Mutating an antibody Fv against a Parvibaculum DUF1858 protein

The target was a DUF1858 domain-containing protein from Parvibaculum.

Target sequence: MPEIDLSTVTVGEWLRRWPETVRVFLNYKMNCPACPIAPFMTIDEAASEYRVDANLLKRDLMQMLKERAPQER

Starting Fv, numbered sequentially along each chain: VH: QVQLQQSGPRLVRPSQTLSLTCAISGDSITSKNMVWSWIRQSPSRGLEWLGRTLYKGKWLNDYAVSVKSRITVNPDTSRNQFTLQLNSVTPEDTALYYCARFNGIPLDDVIWGQGTLVTVSS VL: QSALTQPASVSGSPGQSITISCTGTSSDVLRVLLISWYQQHPDKAPKVLLYEVNKRPSGVSSRFSGSKSGNTASLTISGLQAEDQADYHCSSWFGGDELVFGGGTKLTVL

Structure prediction before any mutation:
């Protein structure tokens, strides 16, 4: 997996790399993946806008990536 | 009340540059989370988003892949307007051009300019 | 060609319900998770009818509803009225990179 900085990555950049993780945002009722500002909004900014715990969101995003690539050794 | 007023030539010759201006009243081009876009519409291709500009501490731009090599969208804070510049036009660029303000989050509102029909012809 | 496919036309009679589909390609099924719909009357700019699949902006009638299933999003217009005769466009800003429109559907009210 390429290394990515969760403190600076934007929603748009994240979804460009891992589009299937959109479902995690939707589970938090976050619709920023459909918003024009997504390429310019960090995950932390999006969590703040939707009043979501950013650490829980990031945890669930990372968990989905681990499930996506279970054969990495 | 927010209004977008378009201006610019309606006839452009092939290989020239298409330039349109969108003047904003009732809002600021630097308003938080507003996205200023150009969209065109033609019978053969329907609605096509061309590109956008927005202010987030600095000016940020994105362009559709299909026109990325030929397009520039320029904000002008002092005149509260933004322009479309599309270089090297062909008859395939003939379309009704709109400027639009998109609410950046949520995407529940779009304010459109009046539209400008641009014909590219010899 | 558009990554979102709509029927070219749909028709219905006053009082009926009609549905307009918007289908992503097999490679773009995620785009339909976050579809917007626009209504466009002749010689006018489009207006937002629905966003985030099924949310209505202020001032949009509850006769307009949206849903999704698989790689297809749907706009349903209940209680069809003459003023509903217009073009309807689906669109997606998935990831915010590009706004993509479907080809549009002309609704005729008979």
């Amino acid at each position: 997996m390429p290394e990515i900085d969760l403190s600076t990555v934007t929603v748009g950049e994240w979804l460009r790399r891992w589009p299937e993780t959109v479902r995690v945002f939707l589970n938090y009722k976050m619709n920023c993946p459909a918003c024009p500002i997504a390429p310019f909004m960090t995950i932390d900014e999006a969590a703040s806008e939707y009043r979501v715990d950013a650490n829980l969101l990031k945890r669930d995003l990372m968990q989905m990536l681990k499930e996506r690539a279970p054969q990495e050794r | 009340q927010v209004q977008l007023q378009q201006s610019g030539p309606r006839l452009v010759r092939p290989s020239q540059t298409l330039s349109l201006t969108c003047a904003i009243s009732g809002d600021s081009i630097t308003s938080k989370n507003m996205v200023w876009s150009w969209i065109r519409q033609s019978p053969s291709r329907g609605l096509e988003w061309l590109g956008r500009t927005l202010y987030k501490g600095k000016w940020l731009n994105d362009y559709a892949v299909s026109v990325k090599s030929r397009i520039t969208v320029n904000p002008d804070t002092s005149r509260n307007q933004f322009t479309l510049q599309l270089n090297s036009v062909t008859p395939e660029d003939t379309a009704l051009y709109y400027c639009a303000r998109f609410n950046g989050i949520p995407l529940d509102d779009v304010i459109w300019g009046q539209g400008t029909l641009v014909t590219v012809s010899s | 060609q558009s990554a979102l496919t709509q029927p070219a036309s749909v028709s219905g009679s006053p009082g009926q319900s009609i549905t307009i589909s918007c289908t992503g390609t097999s490679s773009d099924v995620l785009r339909v998770l976050l579809i917007s719909w626009y209504q466009q009357h002749p010689d006018k700019a489009p207006k937002v009818l629905l966003y985030e699949v099924n949310k209505r902006p202020s001032g949009v009638s509850s006769r307009f509803s949206g849903s999704k299933s698989g790689n297809t999003a749907s706009l349903t217009i209940s209680g069809l009225q003459a003023e509903d005769q217009a073009d309807y466009h689906c669109s997606s800003w998935f990831g915010g990179d590009e706004l993509v429109f479907g080809g549009g559907t002309k609704l005729t009210v008979l």

Nothing was measured in a lab; every structure and outcome here was a computer prediction.

The first design was heavy Leu54Lys + Lys56Pro. Leu54 had touched target Ile37 and Phe40, while Lys56 had packed against Phe40, hydrogen-bonded to its backbone and paired with target Glu45. Predicted binding went sharply downward. No reliable pose emerged, but adding charge beside hydrophobic residues while removing a salt bridge was plausibly costly.

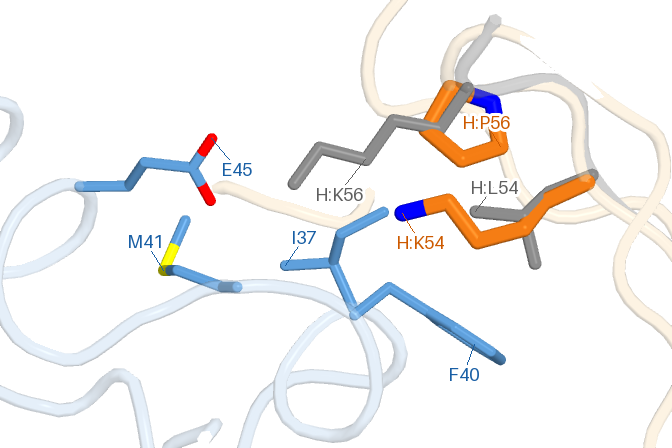
Heavy Leu54Lys + Lys56Pro overlaid on the earlier pose, with old side chains gray, new ones orange, and target Ile37, Phe40 and Glu45 blue. The close-ups each come from a single predicted structure, whose polar contacts are dashed; some don't hold up in repeat predictions, and the text doesn't count them.

Light Leu33Arg + Asp97Glu changed a contact with target Leu26 and a salt bridge to target Arg16, respectively. The pair weakened predicted binding. Neither new residue held a steady contact, suggesting that keeping the negative charge was not enough to keep the bridge.

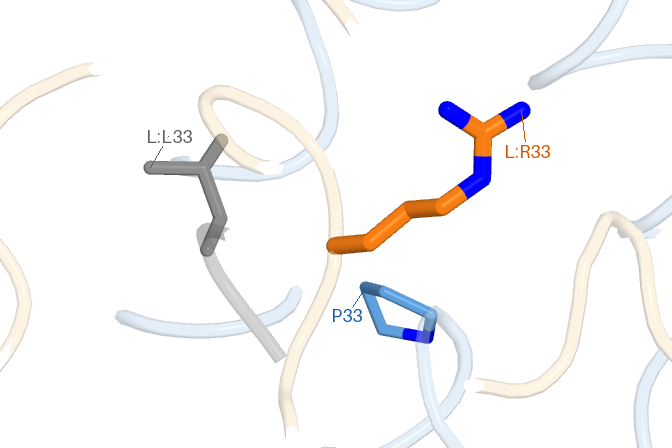
Light Leu33Arg near target Pro33, with the old binder overlaid on the new pose.

In light Phe94Val + Gly96Asn, the phenylalanine had rested on target Pro19 and Val22, and the glycine had grazed the target's Cys35 to Pro39 loop. Computed binding was weaker. Asn96 reached Pro39, but Val94 found no steady partner and light Gly95 lost its backbone hydrogen bond to target Pro33, losses that probably outweighed the gain.

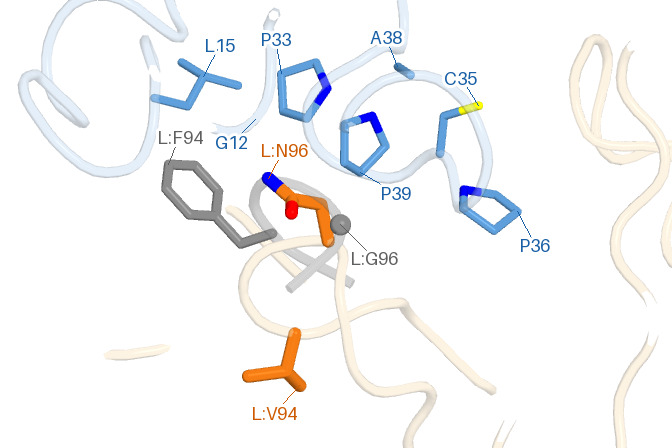
Light Phe94Val + Gly96Asn with target Pro33, Pro36 and Pro39.

Light Leu34Phe + Phe94Trp enlarged the leucine against target Leu26, Pro33 and Ala34, and the ring against target Pro19 and Val22. The modelled interaction was roughly preserved. Phe34 added target Val22 and Asn31, and Trp94 kept the old partners. Both rings apparently fitted without net benefit, and the starting Fv remained the working design.

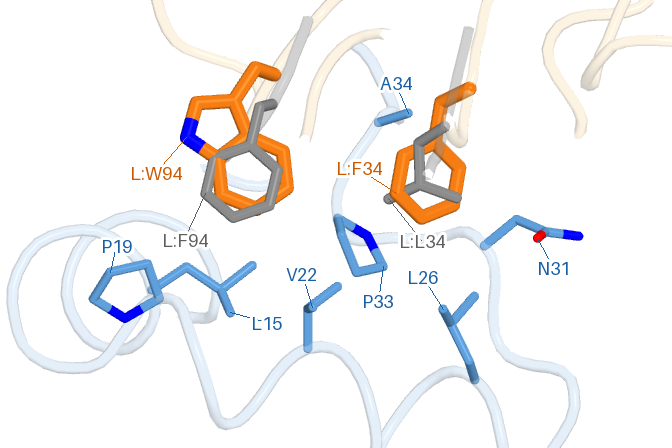
Light Leu34Phe + Phe94Trp with target Pro19, Val22, Leu26 and Asn31.

Heavy Leu54Val + Lys56Val shortened the two residues facing target Ile37, Phe40 and Glu45. The predicted outcome was a loss. The pose was too uncertain to read, though valine may have lacked the reach, and at 56 the charge, that this patch needed.

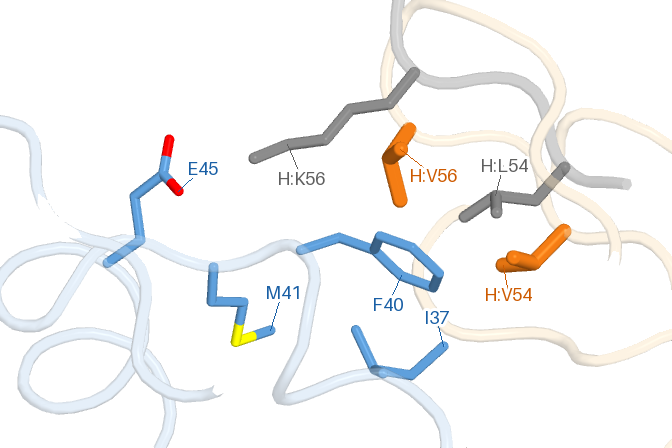
Heavy Leu54Val + Lys56Val with target Ile37, Phe40 and Glu45.

Light Gly95Tyr + Gly96Ile replaced the glycine bonded to target Pro33 and its loosely contacting neighbour. Computed binding moved downward. Tyr95 kept the bond and reached target Leu15 and Pro19, while Ile96 met target Arg16. Light Phe94 lost both its partners, however, perhaps displaced by the added bulk.

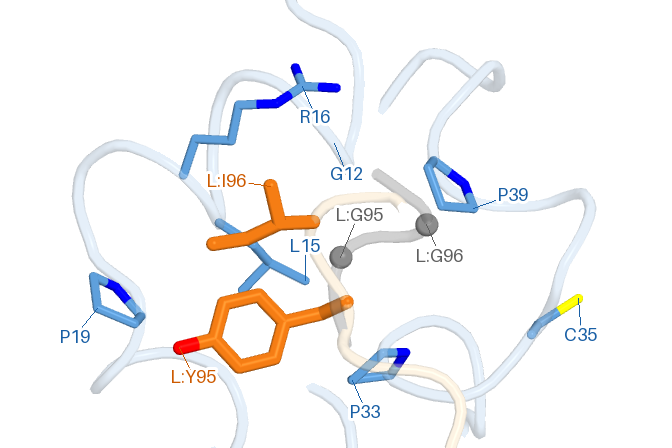
Light Gly95Tyr + Gly96Ile with target Leu15, Arg16, Pro19 and Pro33.

Heavy Ile105Leu + light Gly95Met altered that same bonded glycine and an isoleucine lying against target Cys35, Ile37, Met41 and Tyr50. This left predicted binding about unchanged and was not kept. Leu105 traded Ile37 for target Glu49, while Met95 retained the bond and touched target Leu15. Hydrogen bonds lost at heavy Arg52 and Lys56 may have offset any gain.

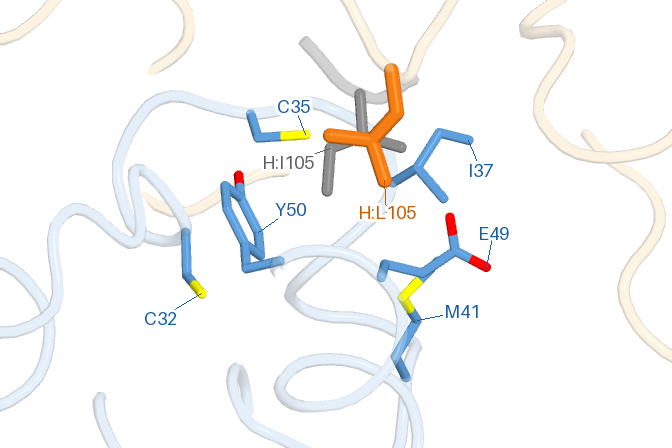
Heavy Ile105Leu with target Cys35, Ile37, Met41, Glu49 and Tyr50.

Heavy Met34Ala + light Phe94Trp changed a methionine with no steady target contact and the ring on target Pro19 and Val22. Binding was predicted to be weaker. Trp94 now only brushed target Pro33. Because the same tryptophan had fitted earlier, losing the methionine may have unsettled the binder, although neither mutation was tested alone.

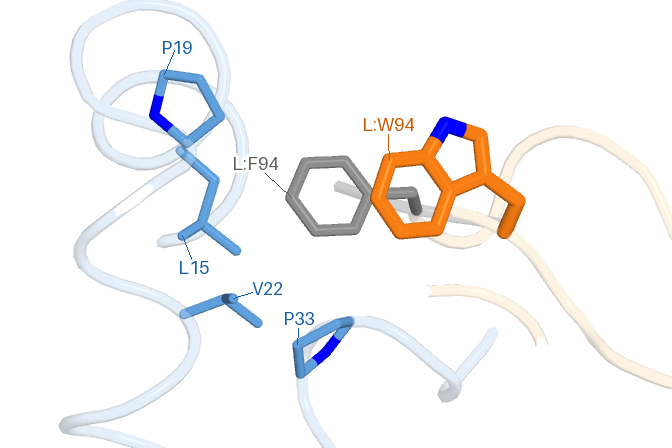
Light Phe94Trp with target Pro19, Val22 and Pro33.

In heavy Asn103His + light Leu34Phe, the asparagine had skimmed target Pro36 and the leucine had touched target Leu26, Pro33 and Ala34. The modelled interaction was strengthened, and this became the working design. Phe34 added target Val22, while His103 stayed marginal. Fuller hydrophobic packing may have helped, but Phe34 had brought no net gain alongside light Trp94, so the credit belonged to the pair.

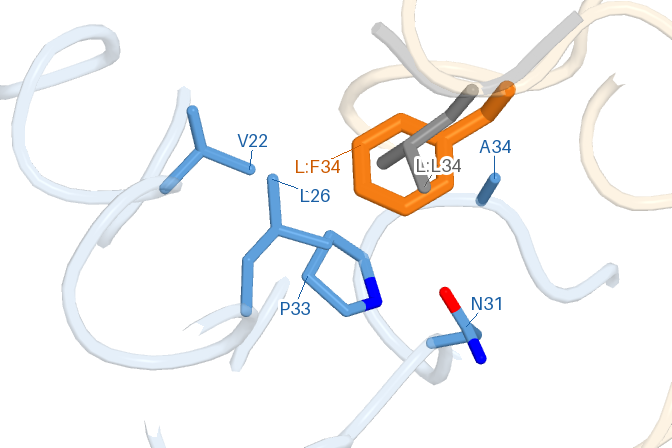
Light Leu34Phe with target Val22, Leu26, Pro33 and Ala34.

Next came heavy Asn33Tyr + light Asp97Trp. In the working design, Asn33 only grazed target Ile37 and Glu49, and Asp97 now only grazed target Pro39. The predicted outcome was an improvement, and both mutations were carried forward. Tyr33 packed against target Ile37, Met41 and Glu49. Trp97 covered target Gly12, Glu13, Arg16 and Pro39 and hydrogen-bonded to the Gly12 backbone. The large rings probably spanned gaps that short polar side chains had left open.

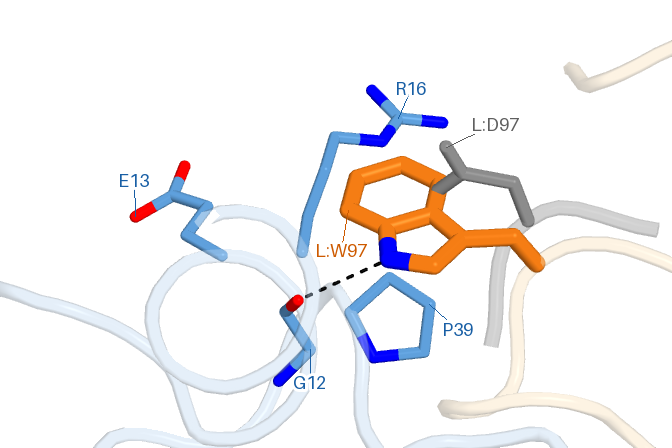
Light Asp97Trp with target Gly12, Glu13, Arg16 and Pro39.

Heavy Lys56Met + light Phe34Trp replaced the lysine holding target Phe40 and Glu45, and the ring touching target Val22, Leu26, Asn31, Pro33 and Ala34. Computed binding fell steeply. Met56 kept only its packing against Phe40, and Trp34 only Leu26 and Ala34. Backbone bonds from heavy Gly104 and light Gly95 also vanished. The missing charge, an oversized ring or both could have been responsible.

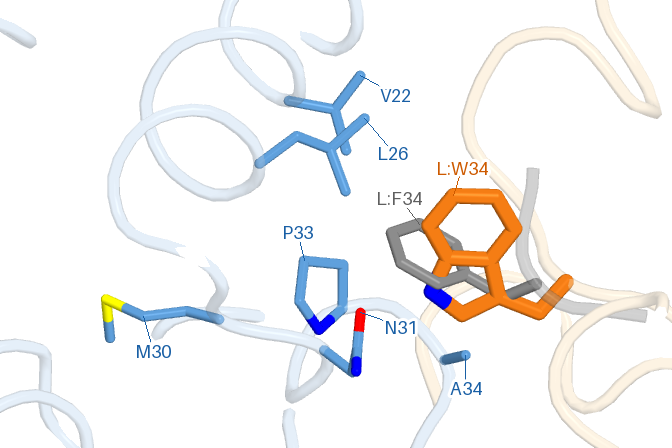
Light Phe34Trp with target Val22, Leu26, Asn31 and Ala34.

Heavy Leu60Tyr + Pro106Ala changed a leucine on target Phe40 and a proline scarcely reaching target Cys35. The pair strengthened predicted binding and joined the working design. Tyr60 stayed on Phe40, Ala106 made no steady contact, and heavy Leu107 gained target Ala34, though heavy Tyr33 and Ile105 lost some packing. Aromatic pairing or a more relaxed loop may have helped, but the contacts did not settle it.

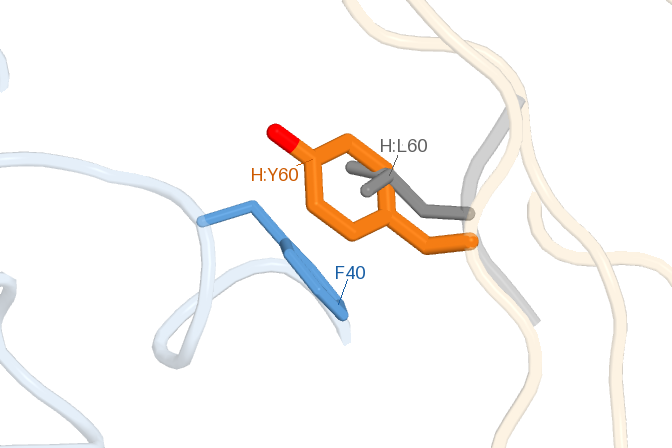
Heavy Leu60Tyr with target Phe40.

In heavy Gly104Tyr + light Trp97Leu, the glycine had shared a backbone hydrogen bond with target Ile37, and the tryptophan had covered the patch around target Gly12. Modelled binding was far weaker. Tyr104 touched target Cys35, Pro36 and Ile37, and Leu97 kept only target Arg16 and Pro39. Both positions lost their hydrogen bonds, for which the new packing apparently could not compensate.

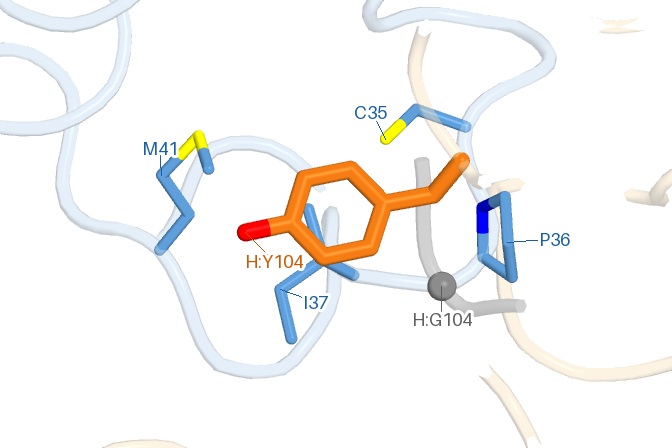
Heavy Gly104Tyr with target Cys35, Pro36 and Ile37.

Heavy Tyr60Trp + light Gly96Trp enlarged the ring on target Phe40 and the glycine skimming the target loop. In this design, the predicted interaction was greatly weakened. Trp60 kept Phe40, while Trp96 reached target Gly12, Leu15, Arg16 and Pro39 and bonded to the target Pro33 backbone. Yet heavy Gly104 lost its bond and heavy Leu107 left target Pro36, suggesting that the bulk had wedged the loop away.

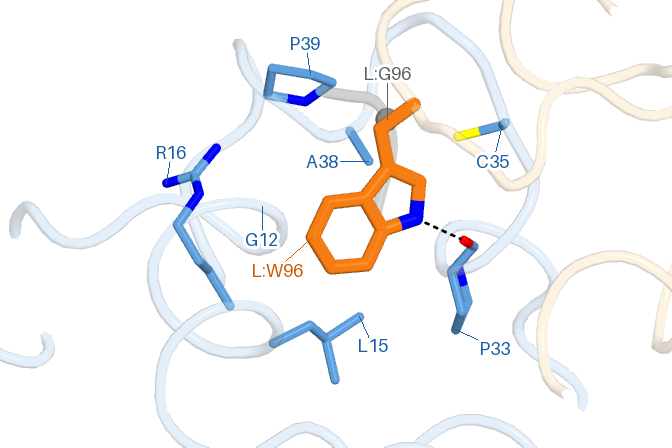
Light Gly96Trp with target Gly12, Leu15, Arg16, Pro33 and Pro39.

Light Phe94Trp + Trp97Glu changed the ring on target Pro19 and Val22 and the one around target Gly12 and Arg16. The computed outcome was a loss. Trp94 had no steady partner, and Glu97 merely brushed target Pro39 without pairing with Arg16. Lost aromatic packing was the likely cause.

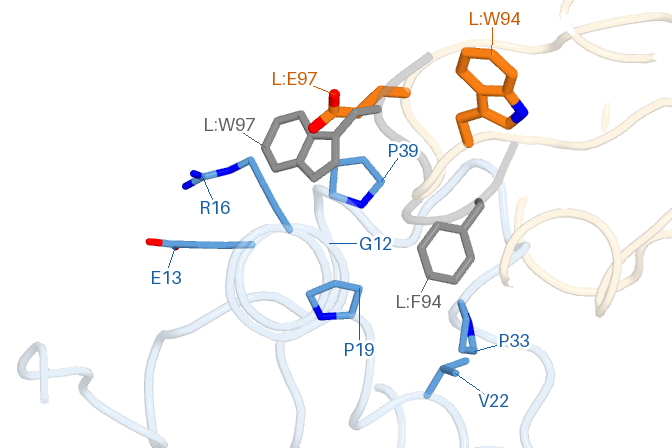
Light Phe94Trp + Trp97Glu with target Gly12, Arg16, Pro19, Val22 and Pro39.

The best design overall carried heavy Asn33Tyr + Leu60Tyr + Asn103His + Pro106Ala and light Leu34Phe + Asp97Trp. It was predicted to bind far better than the starting Fv, with moderate confidence in the modelled interface.

Final sequence: VH: QVQLQQSGPRLVRPSQTLSLTCAISGDSITSKYMVWSWIRQSPSRGLEWLGRTLYKGKWYNDYAVSVKSRITVNPDTSRNQFTLQLNSVTPEDTALYYCARFHGIALDDVIWGQGTLVTVSS VL: QSALTQPASVSGSPGQSITISCTGTSSDVLRVLFISWYQQHPDKAPKVLLYEVNKRPSGVSSRFSGSKSGNTASLTISGLQAEDQADYHCSSWFGGWELVFGGGTKLTVL

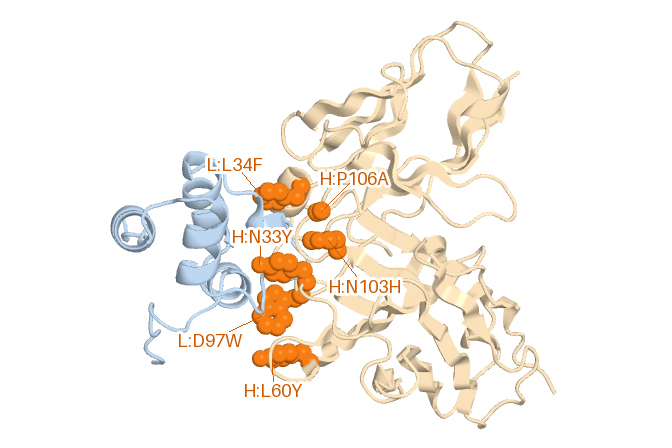
The final complex, with the target pale blue, the binder pale orange and the mutated side chains as orange spheres.

The predictions favored a close, largely hydrophobic fit around the target loop from Cys35 to Met41. Heavy Val35, heavy Leu107 and light Trp93 surrounded target Pro36, heavy Arg52 bonded to its backbone, and heavy Ile105 met target Cys35 and Met41. Target Phe40 was best served by heavy Leu54, Tyr60 and Lys56, with the lysine's charge also engaging target Glu45.

Elsewhere they favored aromatics of suitable size: phenylalanine at light 34 and 94 around target Val22, tryptophan at light 97 by target Gly12, and tyrosine at heavy 33, which ended up hydrogen-bonded to target Glu49. Because mutations came in pairs, each preference remained an inference. The predictions argued against replacing heavy Leu54 or Lys56, enlarging light 34, light 94 or heavy 60 to tryptophan, placing glutamate at light 97, or giving side chains to heavy Gly104 and light Gly96, where new contacts came at the expense of backbone hydrogen bonds.